The target was an RsmD family RNA methyltransferase from bacteria.

Target sequence: MKNNVLRVQSGFLKGKILENPSKDTTRATKSIVKSCVFNVLRDELREYVFIEAFGGSASMAIEAISNYAKKAFAIEIDKLAYKSALKNTKDLNIEVLNDDTFKALPNIITKLQNEKTILYLDPPFDIRDGFSDVYLKIKNLYENLDCDIVIIEHSSKVEFVSLKYTLFKVKKFGNTTLSFFTRS

Starting minibinder: MLSDAEVERIVARAAEDPEFRAKLREGTLSADDFYQFMRDARRAVTGGRSDEPLSEEDQFRLLNALFKALQ

All structures and effects on binding here were computed, not measured, reflecting how a model judged each interface.

## Mutant 1: Phe60Leu and Leu70Ile

For Phe60Leu with Leu70Ile, both in binder helix 4, the model predicted greatly improved binding. Leu60 kept the phenylalanine's contacts with target Lys157 and Val158 and added Phe131 and Tyr135. Leu70 had only grazed the target, whereas Ile70 rested against its Val161.

The binder shifted, gaining backbone hydrogen bonds from its Leu24 and Arg25 to target Lys139 and from its Glu26 to target Asn144, while helix 4 gave up some other contacts. Neither substitution could be credited alone, and both went into the template, the best design so far.

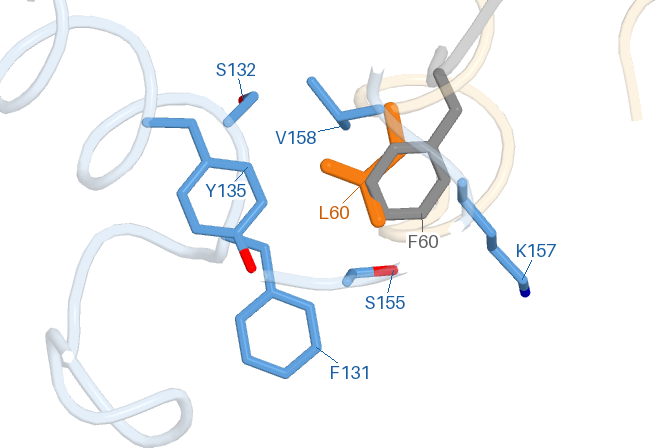
Phe60Leu, with the old side chain gray and the new one orange, beside target Phe131, Tyr135, Lys157 and Val158 in blue. Dashes in these pictures mark polar contacts in a single prediction; the text follows the consensus of the predictions, so the two can differ.

## Mutant 2: Arg25Ala

With Arg25Ala in helix 2, recognition of the target was expected to deteriorate sharply. Arg25 had made a backbone hydrogen bond to target Lys139, and the mutant could not be placed reliably. Alanine can make the same bond, so that contact did not explain the result.

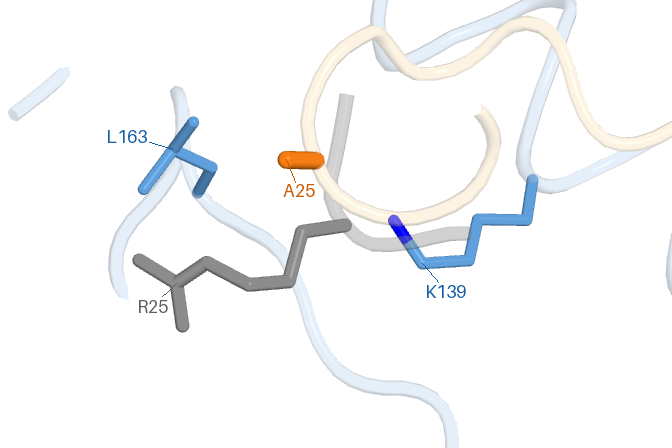
Arg25Ala laid onto the template's pose, near target Lys139 and Leu163.

## Mutant 3: Leu63Phe

Relative to the template, Leu63Phe in helix 4 was predicted to bind worse. Leucine had lain against target Ser132 and Tyr135, while phenylalanine met Phe131, Ser132, Leu136 and Val158. The binder moved and lost the backbone bonds from its residues 24 to 26. The bulkier ring may have forced a poorer seating, and Leu63 stayed.

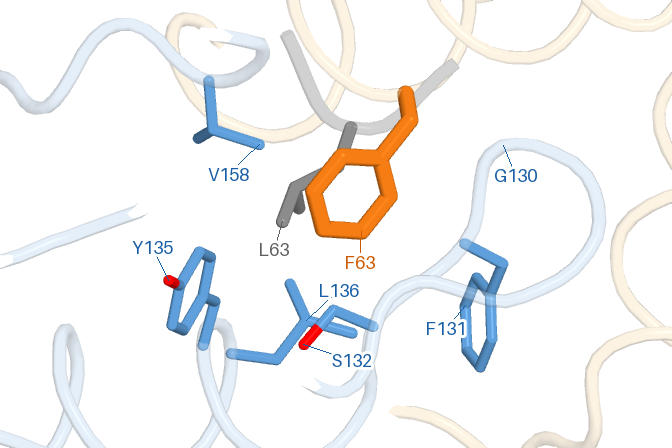
Leu63Phe among target Phe131, Ser132, Tyr135, Leu136 and Val158.

## Mutant 4: Leu24Tyr and Gly27Gln

The computed result for Leu24Tyr in helix 2 with Gly27Gln in the following loop was severely impaired binding. The old residues had bonded through their backbones to target Lys139 and Asn144. Both replacements hydrogen-bonded to target Asn140 instead, in a shifted pose that also cost binder Arg25, Glu26 and Leu29 their backbone bonds. Larger side chains possibly kept this stretch from lying close to the target.

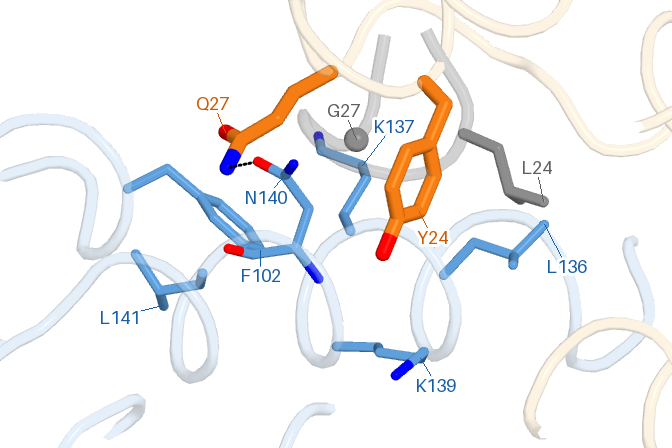
Leu24Tyr and Gly27Gln near target Leu136, Lys137 and Asn140, with the old binder laid onto the new pose.

## Mutant 5: Glu26Val

Once Glu26Val was made in helix 2, predicted recognition improved. Glutamate had formed a backbone bond to target Asn144, whereas valine only brushed Glu143, Asn144 and Leu163. These contacts did not explain the gain, though removing a negative charge near target Glu143 may have eased repulsion. Val26 joined the template.

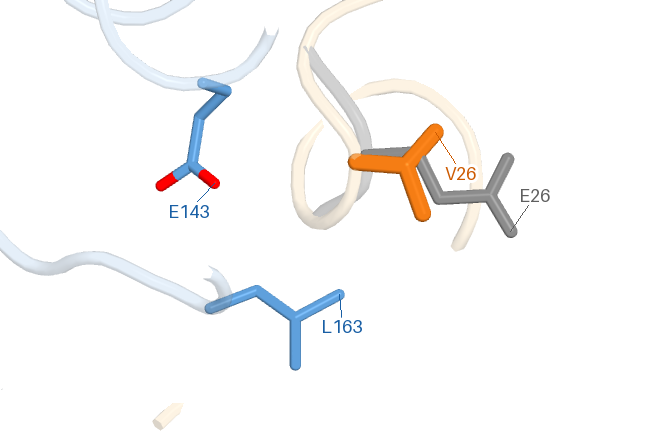
Glu26Val beside target Glu143 and Leu163.

## Mutant 6: Leu29Phe and Gln71Met

Compared with the template, Leu29Phe in the loop after helix 2 plus Gln71Met at the C-terminus was modelled as binding far worse. Phe29 preserved the contact with target Leu136 and the backbone bond to Asn140. Met71 kept target Val161 and added Leu163. Binder Tyr35 lost touch with target Asp133, but so small a change hardly explained the drop.

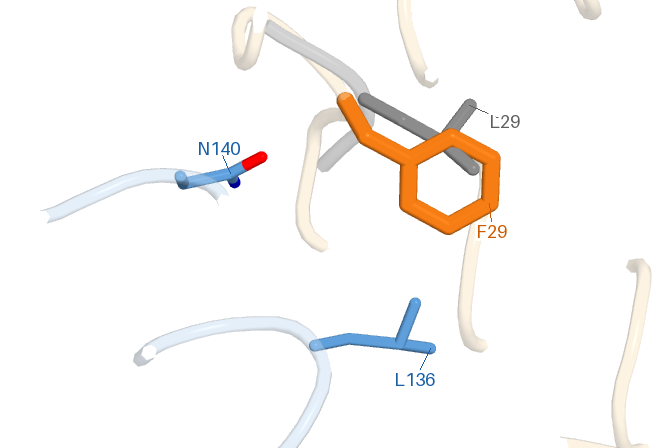
Leu29Phe beside target Leu136 and Asn140.

## Mutant 7: Leu60Arg and Phe67Ile

The model's verdict on Leu60Arg with Phe67Ile, both in helix 4, was much weaker binding. Leu60 had touched target Tyr135, Lys157 and Val158, and Phe67 had covered target Lys139, Val158, Phe160 and Val161. No dependable pose remained. A positive charge in a largely nonpolar site, the loss of the aromatic ring, or both could have been responsible.

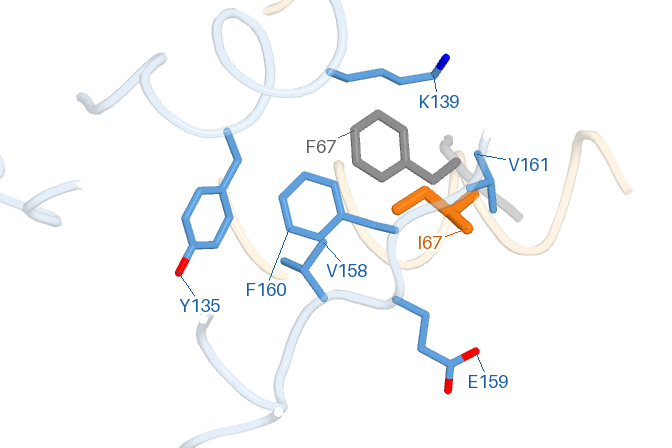
Phe67Ile laid onto the template's pose, facing target Lys139, Val158, Phe160 and Val161.

## Mutant 8: Tyr35Val and Glu57Tyr

With Tyr35Val in helix 3 and Glu57Tyr in helix 4, recognition was predicted to fall steeply. Tyr35 had leaned on target Asp133, and Glu57 had scarcely reached target Lys157. The mutant's placement was too uncertain to reveal a cause, although valine's low helix propensity might have contributed.

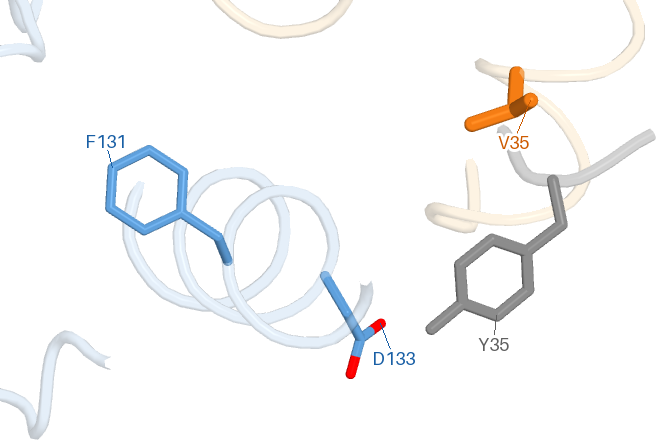
Tyr35Val near target Phe131 and Asp133.

## Mutant 9: Arg25Ala

Against the template that now carried Val26, Arg25Ala was again expected to bind far worse. As before, arginine's link to target Lys139 had run through the backbone, and the mutant had no trustworthy pose, leaving the loss unexplained.

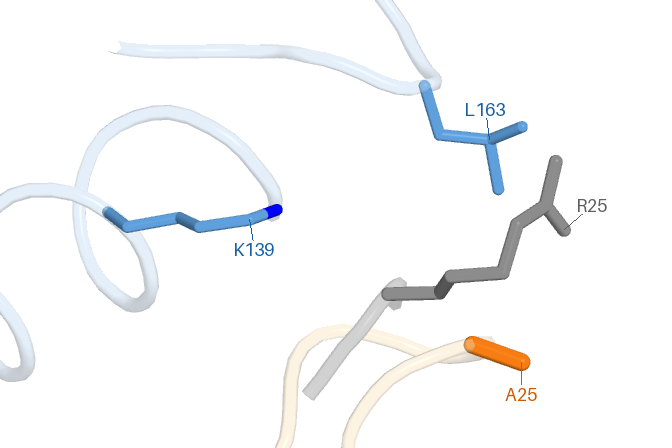
Arg25Ala overlaid on the Val26 template's pose, near target Lys139 and Leu163.

## Mutant 10: Arg25Ala and Phe34Trp

For Arg25Ala combined with Phe34Trp in helix 3, the model returned improved binding. Ala25 kept the backbone bond to target Lys139. Phe34 had touched only target Leu136, but Trp34 also contacted and hydrogen-bonded to Ser132 and Asp133, while binder Tyr35 let go of that aspartate.

Only Trp34 distinguished this design from mutant 9, so it accounted for the rescue, plausibly because indole offers both a broad face and an NH donor. Whether Ala25 itself helped was unknown. Both substitutions entered the template.

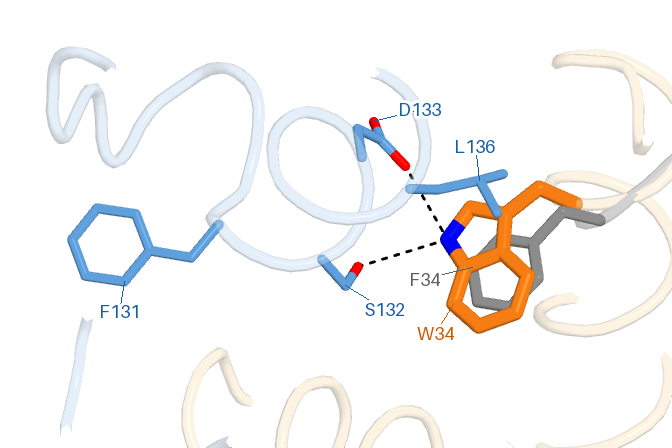
Phe34Trp beside target Phe131, Ser132, Asp133 and Leu136.

## Mutant 11: Phe37Lys and Gln59Lys

Relative to the template, Phe37Lys in helix 3 with Gln59Lys in helix 4 was predicted to bind about the same. Position 37 had no lasting target contact either way. Gln59 had hydrogen-bonded to target Ser132, while Lys59 merely skimmed Ser132 and Asp133. That bond seemed dispensable or compensated for, and the template was retained.

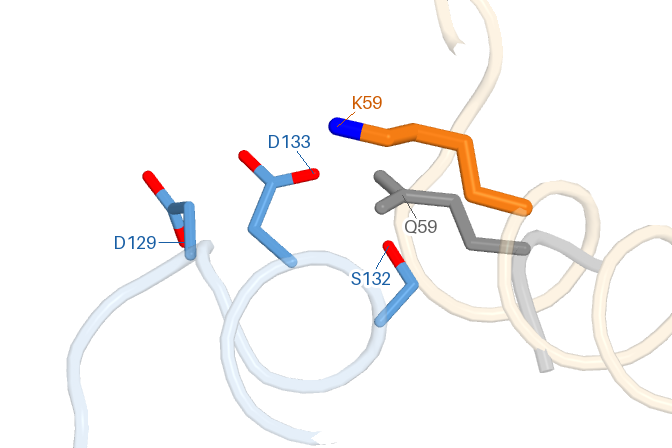
Gln59Lys near target Asp129, Ser132 and Asp133.

## Mutant 12: Gly27Lys and Leu63Asn

When Gly27Lys in the loop and Leu63Asn in helix 4 were made together, computed recognition deteriorated badly. Gly27 had supplied a backbone bond to target Asn144, and Leu63 had sat against target Ser132 and Tyr135. The model found no convincing arrangement. The loop may have needed glycine's flexibility, or polar asparagine may have been a poor partner for the tyrosine ring.

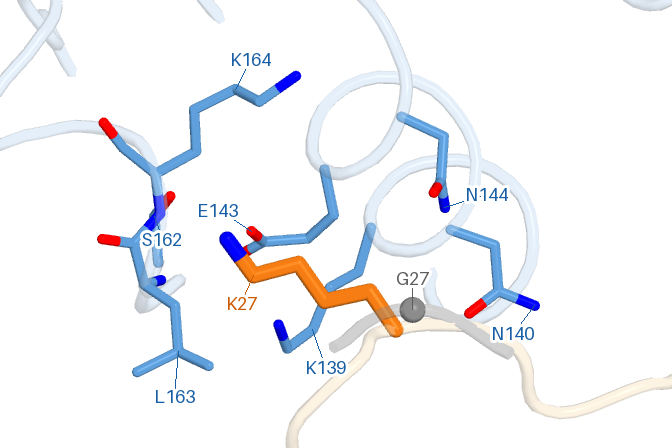
Gly27Lys laid onto the template's pose, near target Asn140, Glu143 and Asn144.

## Mutant 13: Ala15Leu

The prediction for Ala15Leu in helix 1 was greatly impaired binding. Neither residue steadily touched the target, yet the pose shifted and binder Leu24, Ala25 and Gly27 lost their backbone bonds. The extra bulk perhaps disturbed how the binder's own helices fitted together.

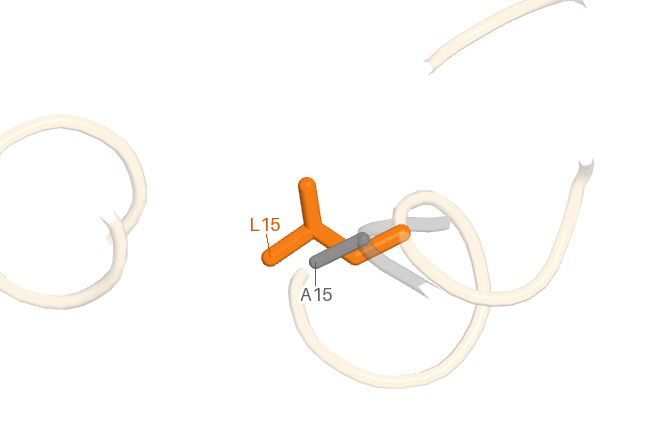
Ala15Leu, with the old binder laid onto the new pose and no target residue close enough to draw.

## Mutant 14: Ala31Pro

Next to the template, Ala31Pro in helix 3 was expected to bind worse. Neither side chain engaged the target consistently, but binder Leu60 lost target Phe131 and binder Asn64 lost target Val158. Proline's rigid backbone may have acted indirectly on helix 4.

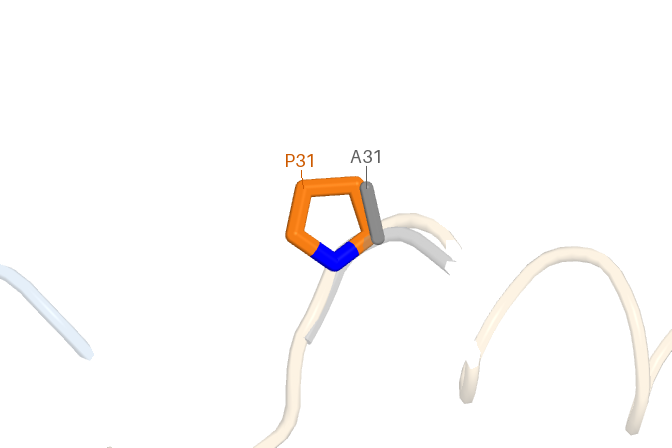
Ala31Pro, with no target residue near enough to show.

## Mutant 15: Glu56Leu

With Glu56Leu in helix 4, modelled recognition declined sharply. Glutamate had rested by target Gly130 and Phe131, while leucine sat against Tyr135, Leu136, Lys139 and Phe160 in a shifted pose. Binder Leu24 and Gln59 lost their hydrogen bonds. The new nonpolar side chain seemingly drew the helix out of register.

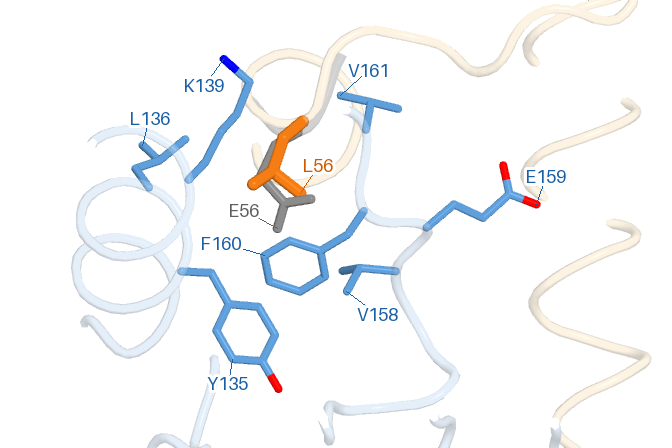
Glu56Leu near target Tyr135, Leu136, Lys139 and Phe160, with the old binder laid onto the new pose.

## Mutant 16: Gly27Lys and Phe67Lys

Model output for Gly27Lys in the loop with Phe67Lys in helix 4 indicated far weaker binding. Gly27 had bonded to target Asn144 and Phe67 had covered the patch around target Phe160, but the mutant could not be positioned with confidence. Burying lysine there would likely be costly, though Gly27Lys, never tested alone, could also have been responsible.

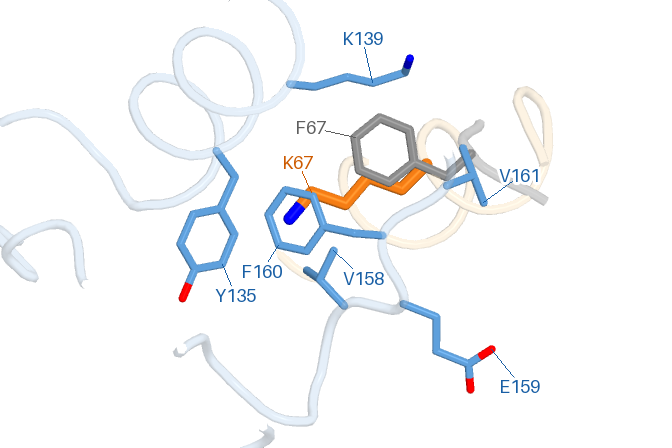
Phe67Lys laid onto the template's pose, facing target Lys139, Val158, Phe160 and Val161.

## The resulting design

Mutant 10 was the best overall and was predicted to bind far better than the start, with a confidently modelled interface. It carried Arg25Ala, Glu26Val, Phe34Trp, Phe60Leu and Leu70Ile.

Final sequence: MLSDAEVERIVARAAEDPEFRAKLAVGTLSADDWYQFMRDARRAVTGGRSDEPLSEEDQLRLLNALFKAIQ

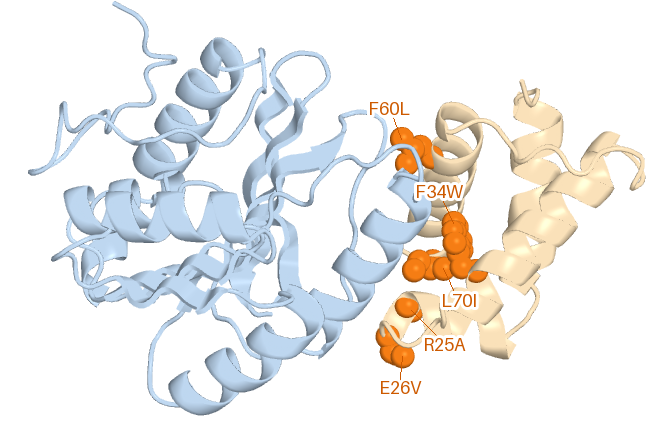
The final complex, with the target pale blue, the binder pale orange and the substituted side chains as orange spheres.

The predictions favored a nonpolar face on binder helix 4: leucines at 60 and 63 against target Tyr135, phenylalanine at 67 over target Val158 and Phe160, and isoleucine at 70 by target Val161. They also favored tryptophan at binder position 34, combining contact with target Leu136 and hydrogen bonds to Ser132 and Asp133. Binder residues 24, 25, 27 and 29 held target Lys139, Asn140 and Asn144 through backbone bonds, with valine preferred over glutamate at binder position 26.

The modelling argued against extra bulk at binder positions 15 and 63, proline at 31, leucine at 56, and Ala25 without Trp34. Paired substitutions suggested, less firmly, keeping Gly27, not enlarging Leu24 or Leu29, and keeping charged or polar side chains out of positions 60, 63 and 67.